Our target is a hemerythrin-like metal-binding protein from Gammaproteobacteria. The site is a largely helical surface, where small side chains and glycine-containing loops lie among charged residues.

The target sequence: MPTPQEMLERFQDSYALGDETIDHTHREFLELCLAAANAGGPEFAGAFKALFEHTSRHFADEEAKMQASGYPAFGEHRANHQRILGDMDRFCQRAVAGRAQMARAWLNDSLPAWFDLHAKTMDSALVVYLRQQA

The starting nanobody: QVQLQESGGGLVQPGGSLRLSCAASGFTLSNYWTYWVRQAPGEGREWVSWIDLGGDFLYYADSVKGRFTIARDNVKNTLYLLMDSLKSDDTAVYYCAAYKVVPRRGTLERHWGQGTQVTVSS

Predicted structure:
Amino acid sequence: MPTPQEMLERFQDSYALGDETIDHTHREFLELCLAAANAGGPEFAGAFKALFEHTSRHFADEEAKMQASGYPAFGEHRANHQRILGDMDRFCQRAVAGRAQMARAWLNDSLPAWFDLHAKTMDSALVVYLRQQA
Amino acid sequence: QVQLQESGGGLVQPGGSLRLSCAASGFTLSNYWTYWVRQAPGEGREWVSWIDLGGDFLYYADSVKGRFTIARDNVKNTLYLLMDSLKSDDTAVYYCAAYKVVPRRGTLERHWGQGTQVTVSS
């Protein structure tokens, strides 16, 4: 599984969906993942919290677009968002309390794998749908 | 210019107390996560204590729990470390630091102090 740094280096070829807003937000997501991965001690907790807050806003904005356009797969897409946000919330609570070990492992191993699949499948389908509505 | 300035270090006997101060200039400390790190000669850095933006979450390393207290005075724009019951193992250079994530850039803004020496010796 590529690291966030490798994903950023190959972003245009591998992750760009052709929607300027979504692509910008996905770059920011990966930049925050990288900042957290490189952070130690208390800096990890703050970086993880910033990633969680950014992801929450990103998902809310996407979900608003899905609702406004009548996106047929809204329910499944939102459920995927809610599961990852639930994981982030639990790990963020542990990290700010000084128990960062599992949050760091999850950030390095699970979150990039989720992003790779989610961006290439669910977000890609959403971008195609939104273009057809224009 | 943005700066963190530590003070209050010195030589103290075992069992003694010190208060370290870290004054911020050029930025508002309450907008940052703030923490203390120490480095003993020939050793790596050890995270000692931190406090979040709102002061809701405090952390202490096991080696200092019950002896050290972190505090932030937002009016004076200053972070403190109150150290009681000092031991020879507490001898180190103590650094304060502040950081926040810069929105829309996805990067960390970080500021370090220059350090203050604490020496615990009989």
């Amino acid at each position: 599984m590529p690291t966030p740094q490798e994903m950023l280096e190959r972003f245009q070829d591998s992750y760009a969906l052709g929607d300027e807003t979504i692509d910008h937000t996905h770059r920011e997501f990966l930049e925050l993942c990288l900042a957290a991965a490189n952070a130690g001690g208390p800096e990890f907790a703050g970086a993880f919290k910033a990633l969680f807050e950014h992801t929450s806003r990103h998902f809310a904005d996407e979900e608003a677009k899905m609702q406004a356009s009548g996106y047929p797969a809204f329910g499944e897409h939102r459920a995927n968002h809610q599961r990852i946000l639930g994981d982030m919330d639990r790990f963020c609570q542990r990290a700010v309390a000084g128990r960062a070990q599992m949050a760091r492992a999850w950030l390095n191993d699970s979150l990039p794998a989720w992003f790779d699949l989610h961006a290439k499948t669910m977000d890609s389908a959403l971008v195609v749908y939104l273009r057809q509505q224009a | 210019q943005v700066q963190l300035q530590e003070s209050g270090g010195g030589l103290v006997q075992p069992g003694g107390s010190l208060r370290l101060s870290c004054a911020a200039s050029g930025f508002t400390l309450s907008n940052y996560w703030t923490y203390w790190v120490r480095q003993a000669p020939g050793e790596g850095r050890e995270w000692v204590s931190w406090i979040d933006l709102g002061g809701d979450f405090l952390y202490y390393a096991d080696s200092v729990k019950g002896r050290f207290t972190i505090a932030r005075d937002n009016v004076k724009n200053t972070l403190y470390l109150l150290m009681d019951s000092l031991k020879s193992d507490d001898t180190a250079v103590y650094y304060c630091a502040a950081y926040k994530v810069v929105p829309r850039r996805g990067t960390l803004e970080r500021h370090w102090g220059q350090g203050t020496q604490v020496t615990v010796s009989s």

Numbering is sequential along each chain and follows no antibody scheme. Nothing was measured in a lab: a model predicted the structures, and its rating of each interface decided the outcome. Every step altered the best design so far, the parent, and was compared with it.

## Step 1: Y35N

We begin in the nanobody's CDR1, where Tyr35 lay against target Pro42 and Glu43 and hydrogen-bonded to the latter. Changing it to asparagine was predicted to diminish binding greatly. The model could not place this variant reliably. Asparagine is probably too short to do the tyrosine's job.

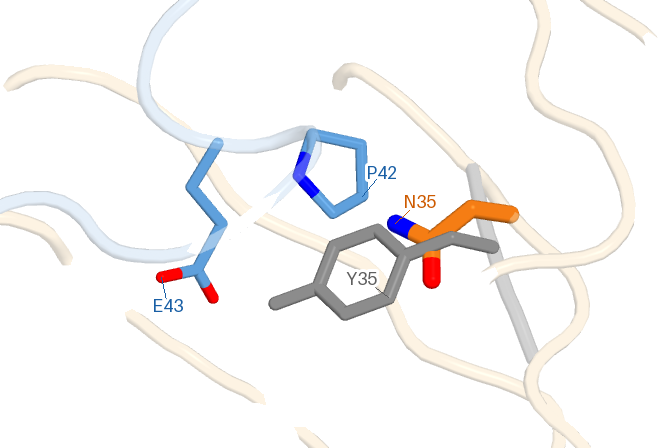
Y35N, with the old side chain in gray, the new one in orange, and target Pro42 and Glu43 in blue. Dashes in these pictures mark polar contacts in a single prediction; only those that persist from model to model count as bonds in the text.

## Step 2: Y99R and G106M

In CDR3, Tyr99 contacted target Pro42, Glu43 and Gly46, hydrogen-bonding to the backbones of Pro42 and Gly46, while Gly106 grazed target Glu31 and Ala35. The variant was a far poorer predicted binder. No convincing complex emerged, and either the lost ring or the added methionine could be responsible.

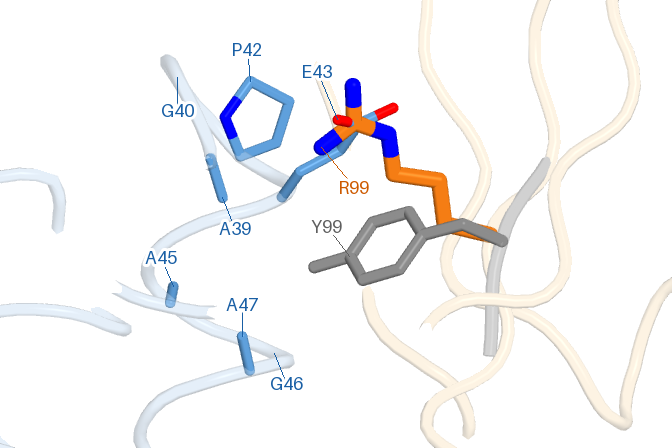
Y99R laid onto the parent's pose, near target Pro42, Glu43 and Gly46.

## Step 3: Y99N

Here Tyr99 alone was replaced, removing its ring from target Pro42, Glu43 and Gly46. Predicted affinity was much lower. The binding arrangement became uncertain, suggesting that a small polar amide cannot stand in for the ring.

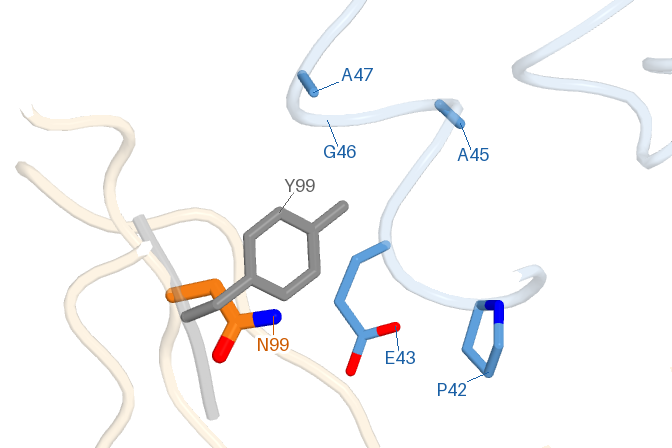
Y99N beside target Pro42, Glu43 and Gly46.

## Step 4: Y99F

Phenylalanine removed only the hydroxyl of Tyr99, its link to the target backbone. This was predicted to boost binding greatly, and the variant became the parent. Phe99 kept the contacts with target Pro42, Glu43 and Gly46 without the hydrogen bonds, although binder Tyr35 stopped packing against Glu43. The ring seems to be what mattered, and the hydroxyl may not have repaid the cost of burying it.

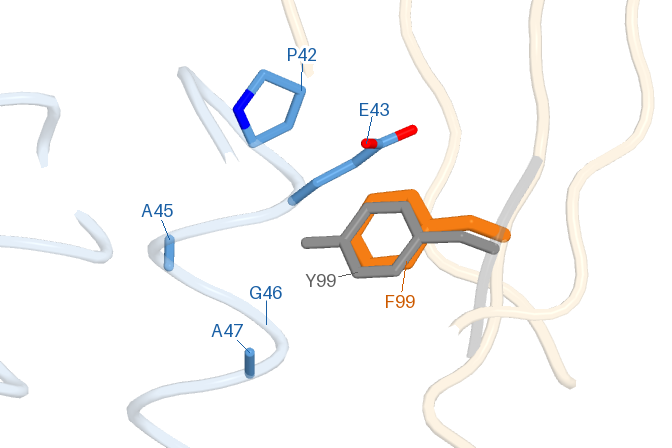
Y99F beside target Pro42, Glu43 and Gly46.

## Step 5: W50V and L108I

Trp50 in CDR2 covered target Gly41, Pro42 and Gly98, and Leu108 in CDR3 rested on target Glu43. Together, the changes were computed to be strongly unfavorable. Val50 hardly reached Pro42, and Ile108 contacted target Ala39 instead of Glu43. Losing the broad ring plausibly hurt, though the shift at 108 may have contributed.

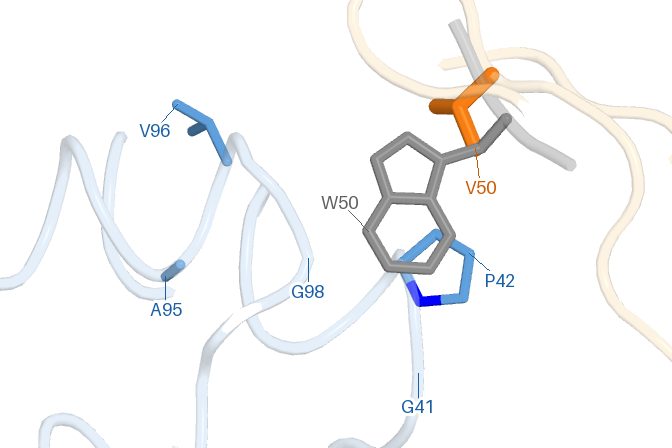
W50V with target Gly41, Pro42 and Gly98.

## Step 6: D52G and F99I

The binder's Asp52 only brushed target Lys49, whereas Phe99 sat against target Pro42, Glu43 and Gly46. By the model, this variant was far less likely to bind. It had no dependable placement. Branched isoleucine may substitute poorly for a flat ring, or glycine may have loosened CDR2.

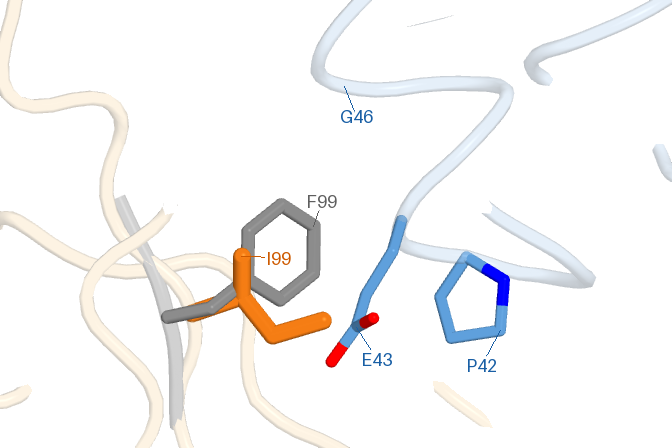
F99I laid onto the parent's pose, with target Pro42, Glu43 and Gly46.

## Step 7: W50V and P103I

This step replaced Trp50, over target Gly41, Pro42 and Gly98, along with CDR3's Pro103, which touched target Leu32. Predicted affinity was lower, so the parent stayed. Val50 again just skimmed Pro42, and framework Trp47 lost its contact with Gly41. However, Ile103 reached target Glu28 as well as Leu32, binder Tyr59 met target Ala97, and binder Gly106 gained a backbone hydrogen bond to target Glu31. These gains may have partly offset the missing tryptophan.

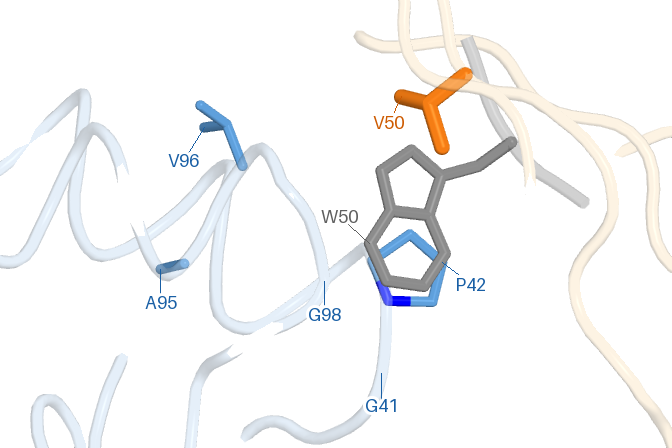
W50V near target Gly41, Pro42 and Gly98.

## Step 8: W33A and W50L

Trp33 in CDR1 spanned target Ala45, Gly46, Lys49 and Val96, while Trp50 covered the neighboring target loops. Replacing both was predicted to diminish binding sharply. The model settled on no trustworthy arrangement. Too much aromatic surface was probably lost, though we cannot divide the effect between the changes.

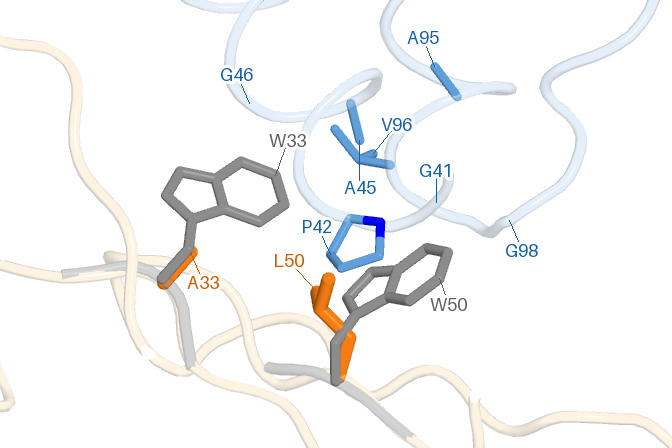
W33A and W50L laid onto the parent's pose, near target Pro42, Ala45, Gly46 and Val96.

## Step 9: G106A and L108K

The binder's Gly106 lightly touched target Glu31, Leu32 and Ala35, and Leu108 leaned on target Glu43. The result was a much poorer predicted binder. Ala106 packed against Glu31 and Leu32, but Lys108 merely grazed target Asn38, and binder Phe99 lost target Pro42. Lysine formed no salt bridge with Glu43, so it may have given up packing for nothing.

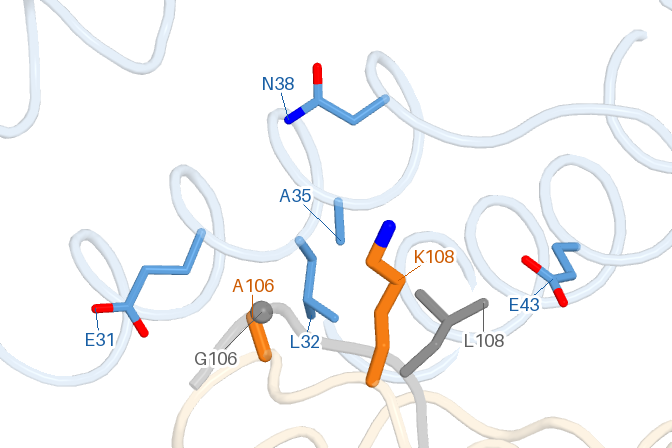
G106A and L108K with target Glu31, Leu32, Asn38 and Glu43.

## Step 10: L58I and L108V

Leu58 in CDR2 had no consistent contact with the target, while Leu108 lay on target Glu43. This pair was computed to be favorable and was carried forward. Val108 kept the Glu43 contact, Ile58 stayed out of the interface, and its neighbor Phe57 gained target Lys49. Valine may fit more neatly, or isoleucine may have helped position Phe57.

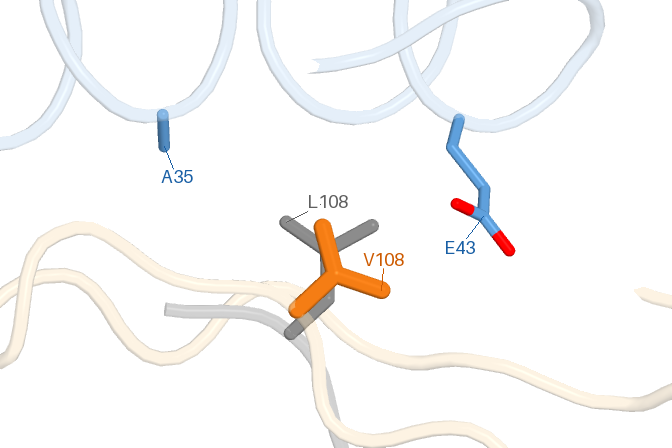
L108V with target Ala35 and Glu43.

## Step 11: P103I and T107S

Within CDR3, Pro103 contacted target Leu32, and Thr107 brushed target Ala35. Predicted affinity was higher, and both changes joined the parent. Ile103 extended to target Glu28 while keeping Leu32, Ser107 remained marginal, and binder Gly106 formed a hydrogen bond with Ala35, backbone to backbone. The added hydrophobic reach is a plausible cause, although serine may also have helped the loop settle.

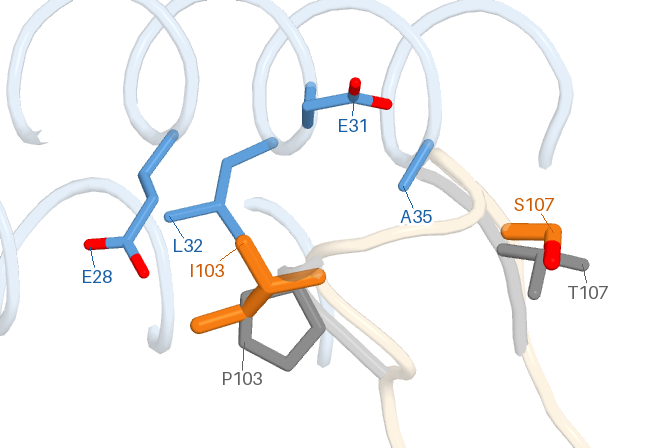
P103I and T107S with target Glu28, Glu31, Leu32 and Ala35.

## Step 12: F99W

Next, a larger ring replaced the binder's Phe99 against target Pro42, Glu43 and Gly46. The model made this variant much less likely to bind. Trp99 lost Pro42, binder Val108 lost Glu43, and binder Gly106 lost its hydrogen bonds to target Glu31 and Ala35. Although binder Val101 gained target Leu32, the extra bulk apparently pushed CDR3 out of place.

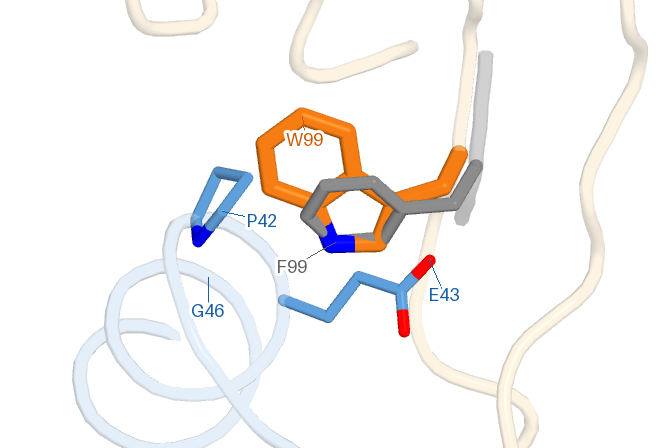
F99W beside target Pro42, Glu43 and Gly46.

## Step 13: G106A

The backbone of binder Gly106 was hydrogen-bonded to target Glu31 and Ala35. Adding a methyl group gave a better predicted binder, which became the parent. Ala106 traded those bonds for packing against target Glu31 and Leu34, perhaps filling a small gap. That points to lysine as the likelier problem in step 9, though the parent differed then.

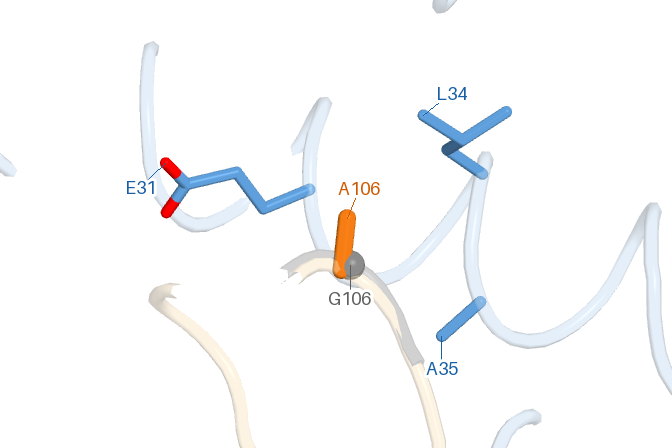
G106A with target Glu31, Leu34 and Ala35.

## Step 14: Y59L and V101T

Tyr59 in CDR2 lay over target Ala97 and Gly98, and Val101 in CDR3 met target Ala47 and Ala50. These changes were computed to be highly unfavorable. Leu59 kept only Ala97, and Thr101 only Ala50. Binder Trp50 also lost target Gly41 and a hydrogen bond to the backbone of target Val96. Both removing a ring and putting a hydroxyl near alanines could have been costly.

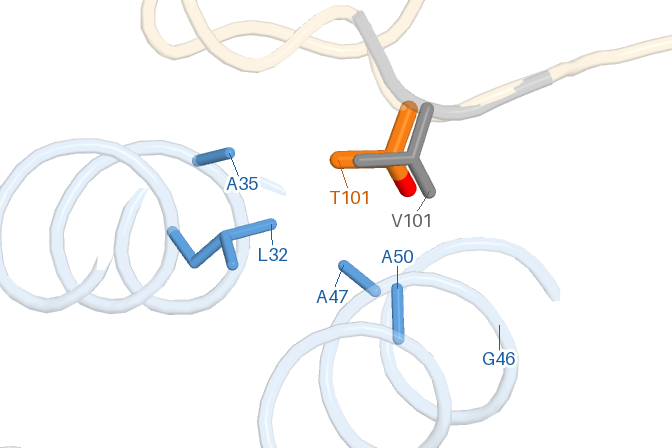
V101T with target Leu32, Ala47 and Ala50.

## Step 15: Y35L and R104G

The binder's Tyr35 touched target Pro42 and hydrogen-bonded to Glu43, while Arg104 in CDR3 scarcely met target Glu31. Predicted affinity was far lower. Leu35 retained Pro42 but could not make the hydrogen bond, and binder Arg110 stopped packing against Glu43. As in step 1, the tyrosine's reach seems important, though glycine could also have made CDR3 too flexible.

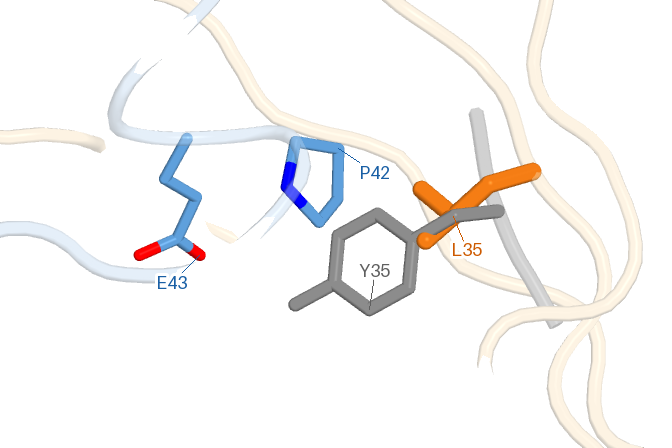
Y35L with target Pro42 and Glu43.

## Step 16: I103N

The binder's Ile103 rested against target Glu28 and Leu32. Asparagine, similar in size but polar, was predicted to diminish binding greatly. It made only glancing contact with those residues and target His54. This isolated change suggests that the position needs nonpolar packing.

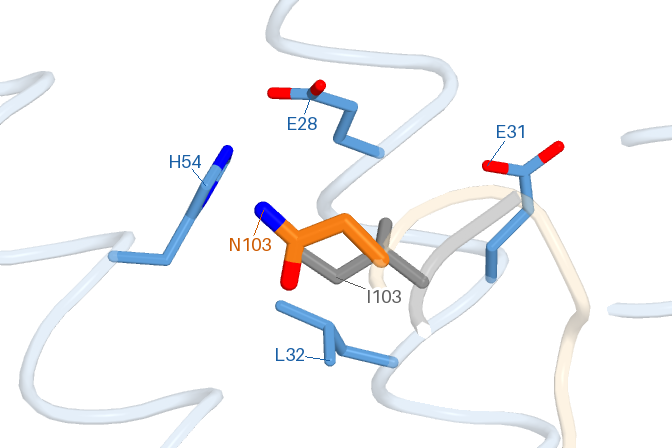
I103N with target Glu28, Leu32 and His54.

## Step 17: F57W and R104S

On the binder, Phe57 contacted target Lys49 and Val96, and Arg104 grazed target Glu31. Predicted binding was essentially unchanged, and the parent was retained. Trp57 kept Val96 but not Lys49, and Ser104 still only brushed Glu31. Both positions may allow some variation, unless opposing effects cancelled.

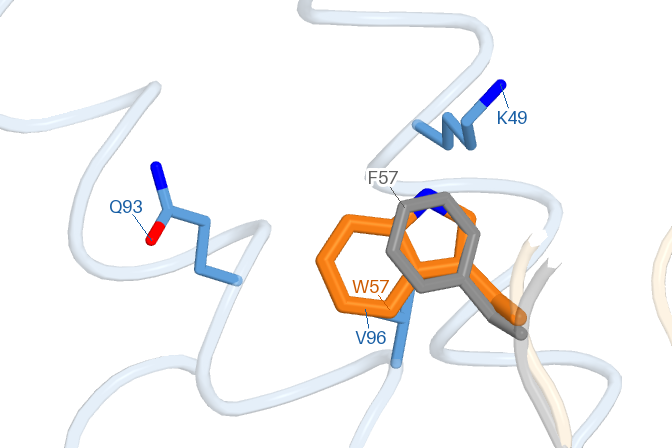
F57W with target Lys49, Gln93 and Val96.

## What this target wants

The best design carried L58I, Y99F, P103I, G106A, T107S and L108V, and was a far better predicted binder than the start, with a confidently modelled interface.

Its sequence: QVQLQESGGGLVQPGGSLRLSCAASGFTLSNYWTYWVRQAPGEGREWVSWIDLGGDFIYYADSVKGRFTIARDNVKNTLYLLMDSLKSDDTAVYYCAAFKVVIRRASVERHWGQGTQVTVSS

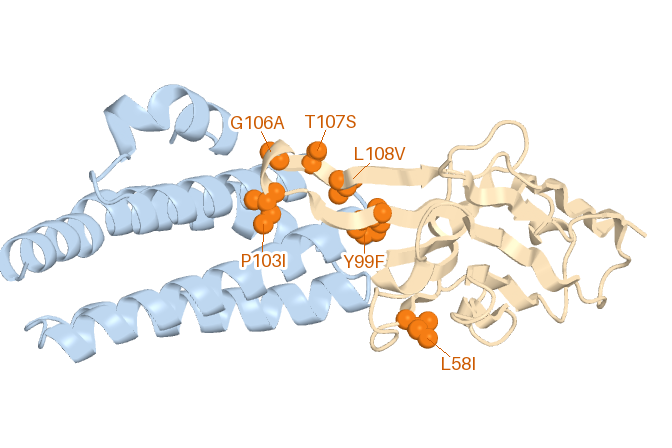
The final complex, with the target in pale blue, the binder in pale orange, and side chains that differ from the start as orange spheres.

The predictions favor aromatic side chains over the target's small residues, around Gly41 to Gly46 and Val96 to Gly98. The binder supplied these through Trp33, Tyr35, Trp47, Trp50, Phe57, Tyr59 and Phe99. The choice of ring matters: position 99 did best with phenylalanine, while position 35 favored tyrosine, which hydrogen-bonded to target Glu43. That glutamate also formed a salt bridge with binder Arg110.

Along CDR3, the predictions favor modest nonpolar side chains: Val101 against target Ala47 and Ala50, Ile103 against Glu28 and Leu32, Ala106 against Glu31 and Leu34, and Val108 against Glu43. They argue against asparagine at binder positions 35, 99 or 103, and against tryptophan at 99. Less certainly, because those changes came in pairs, they also discourage shrinking the interface aromatics, making position 101 polar, or placing lysine at 108.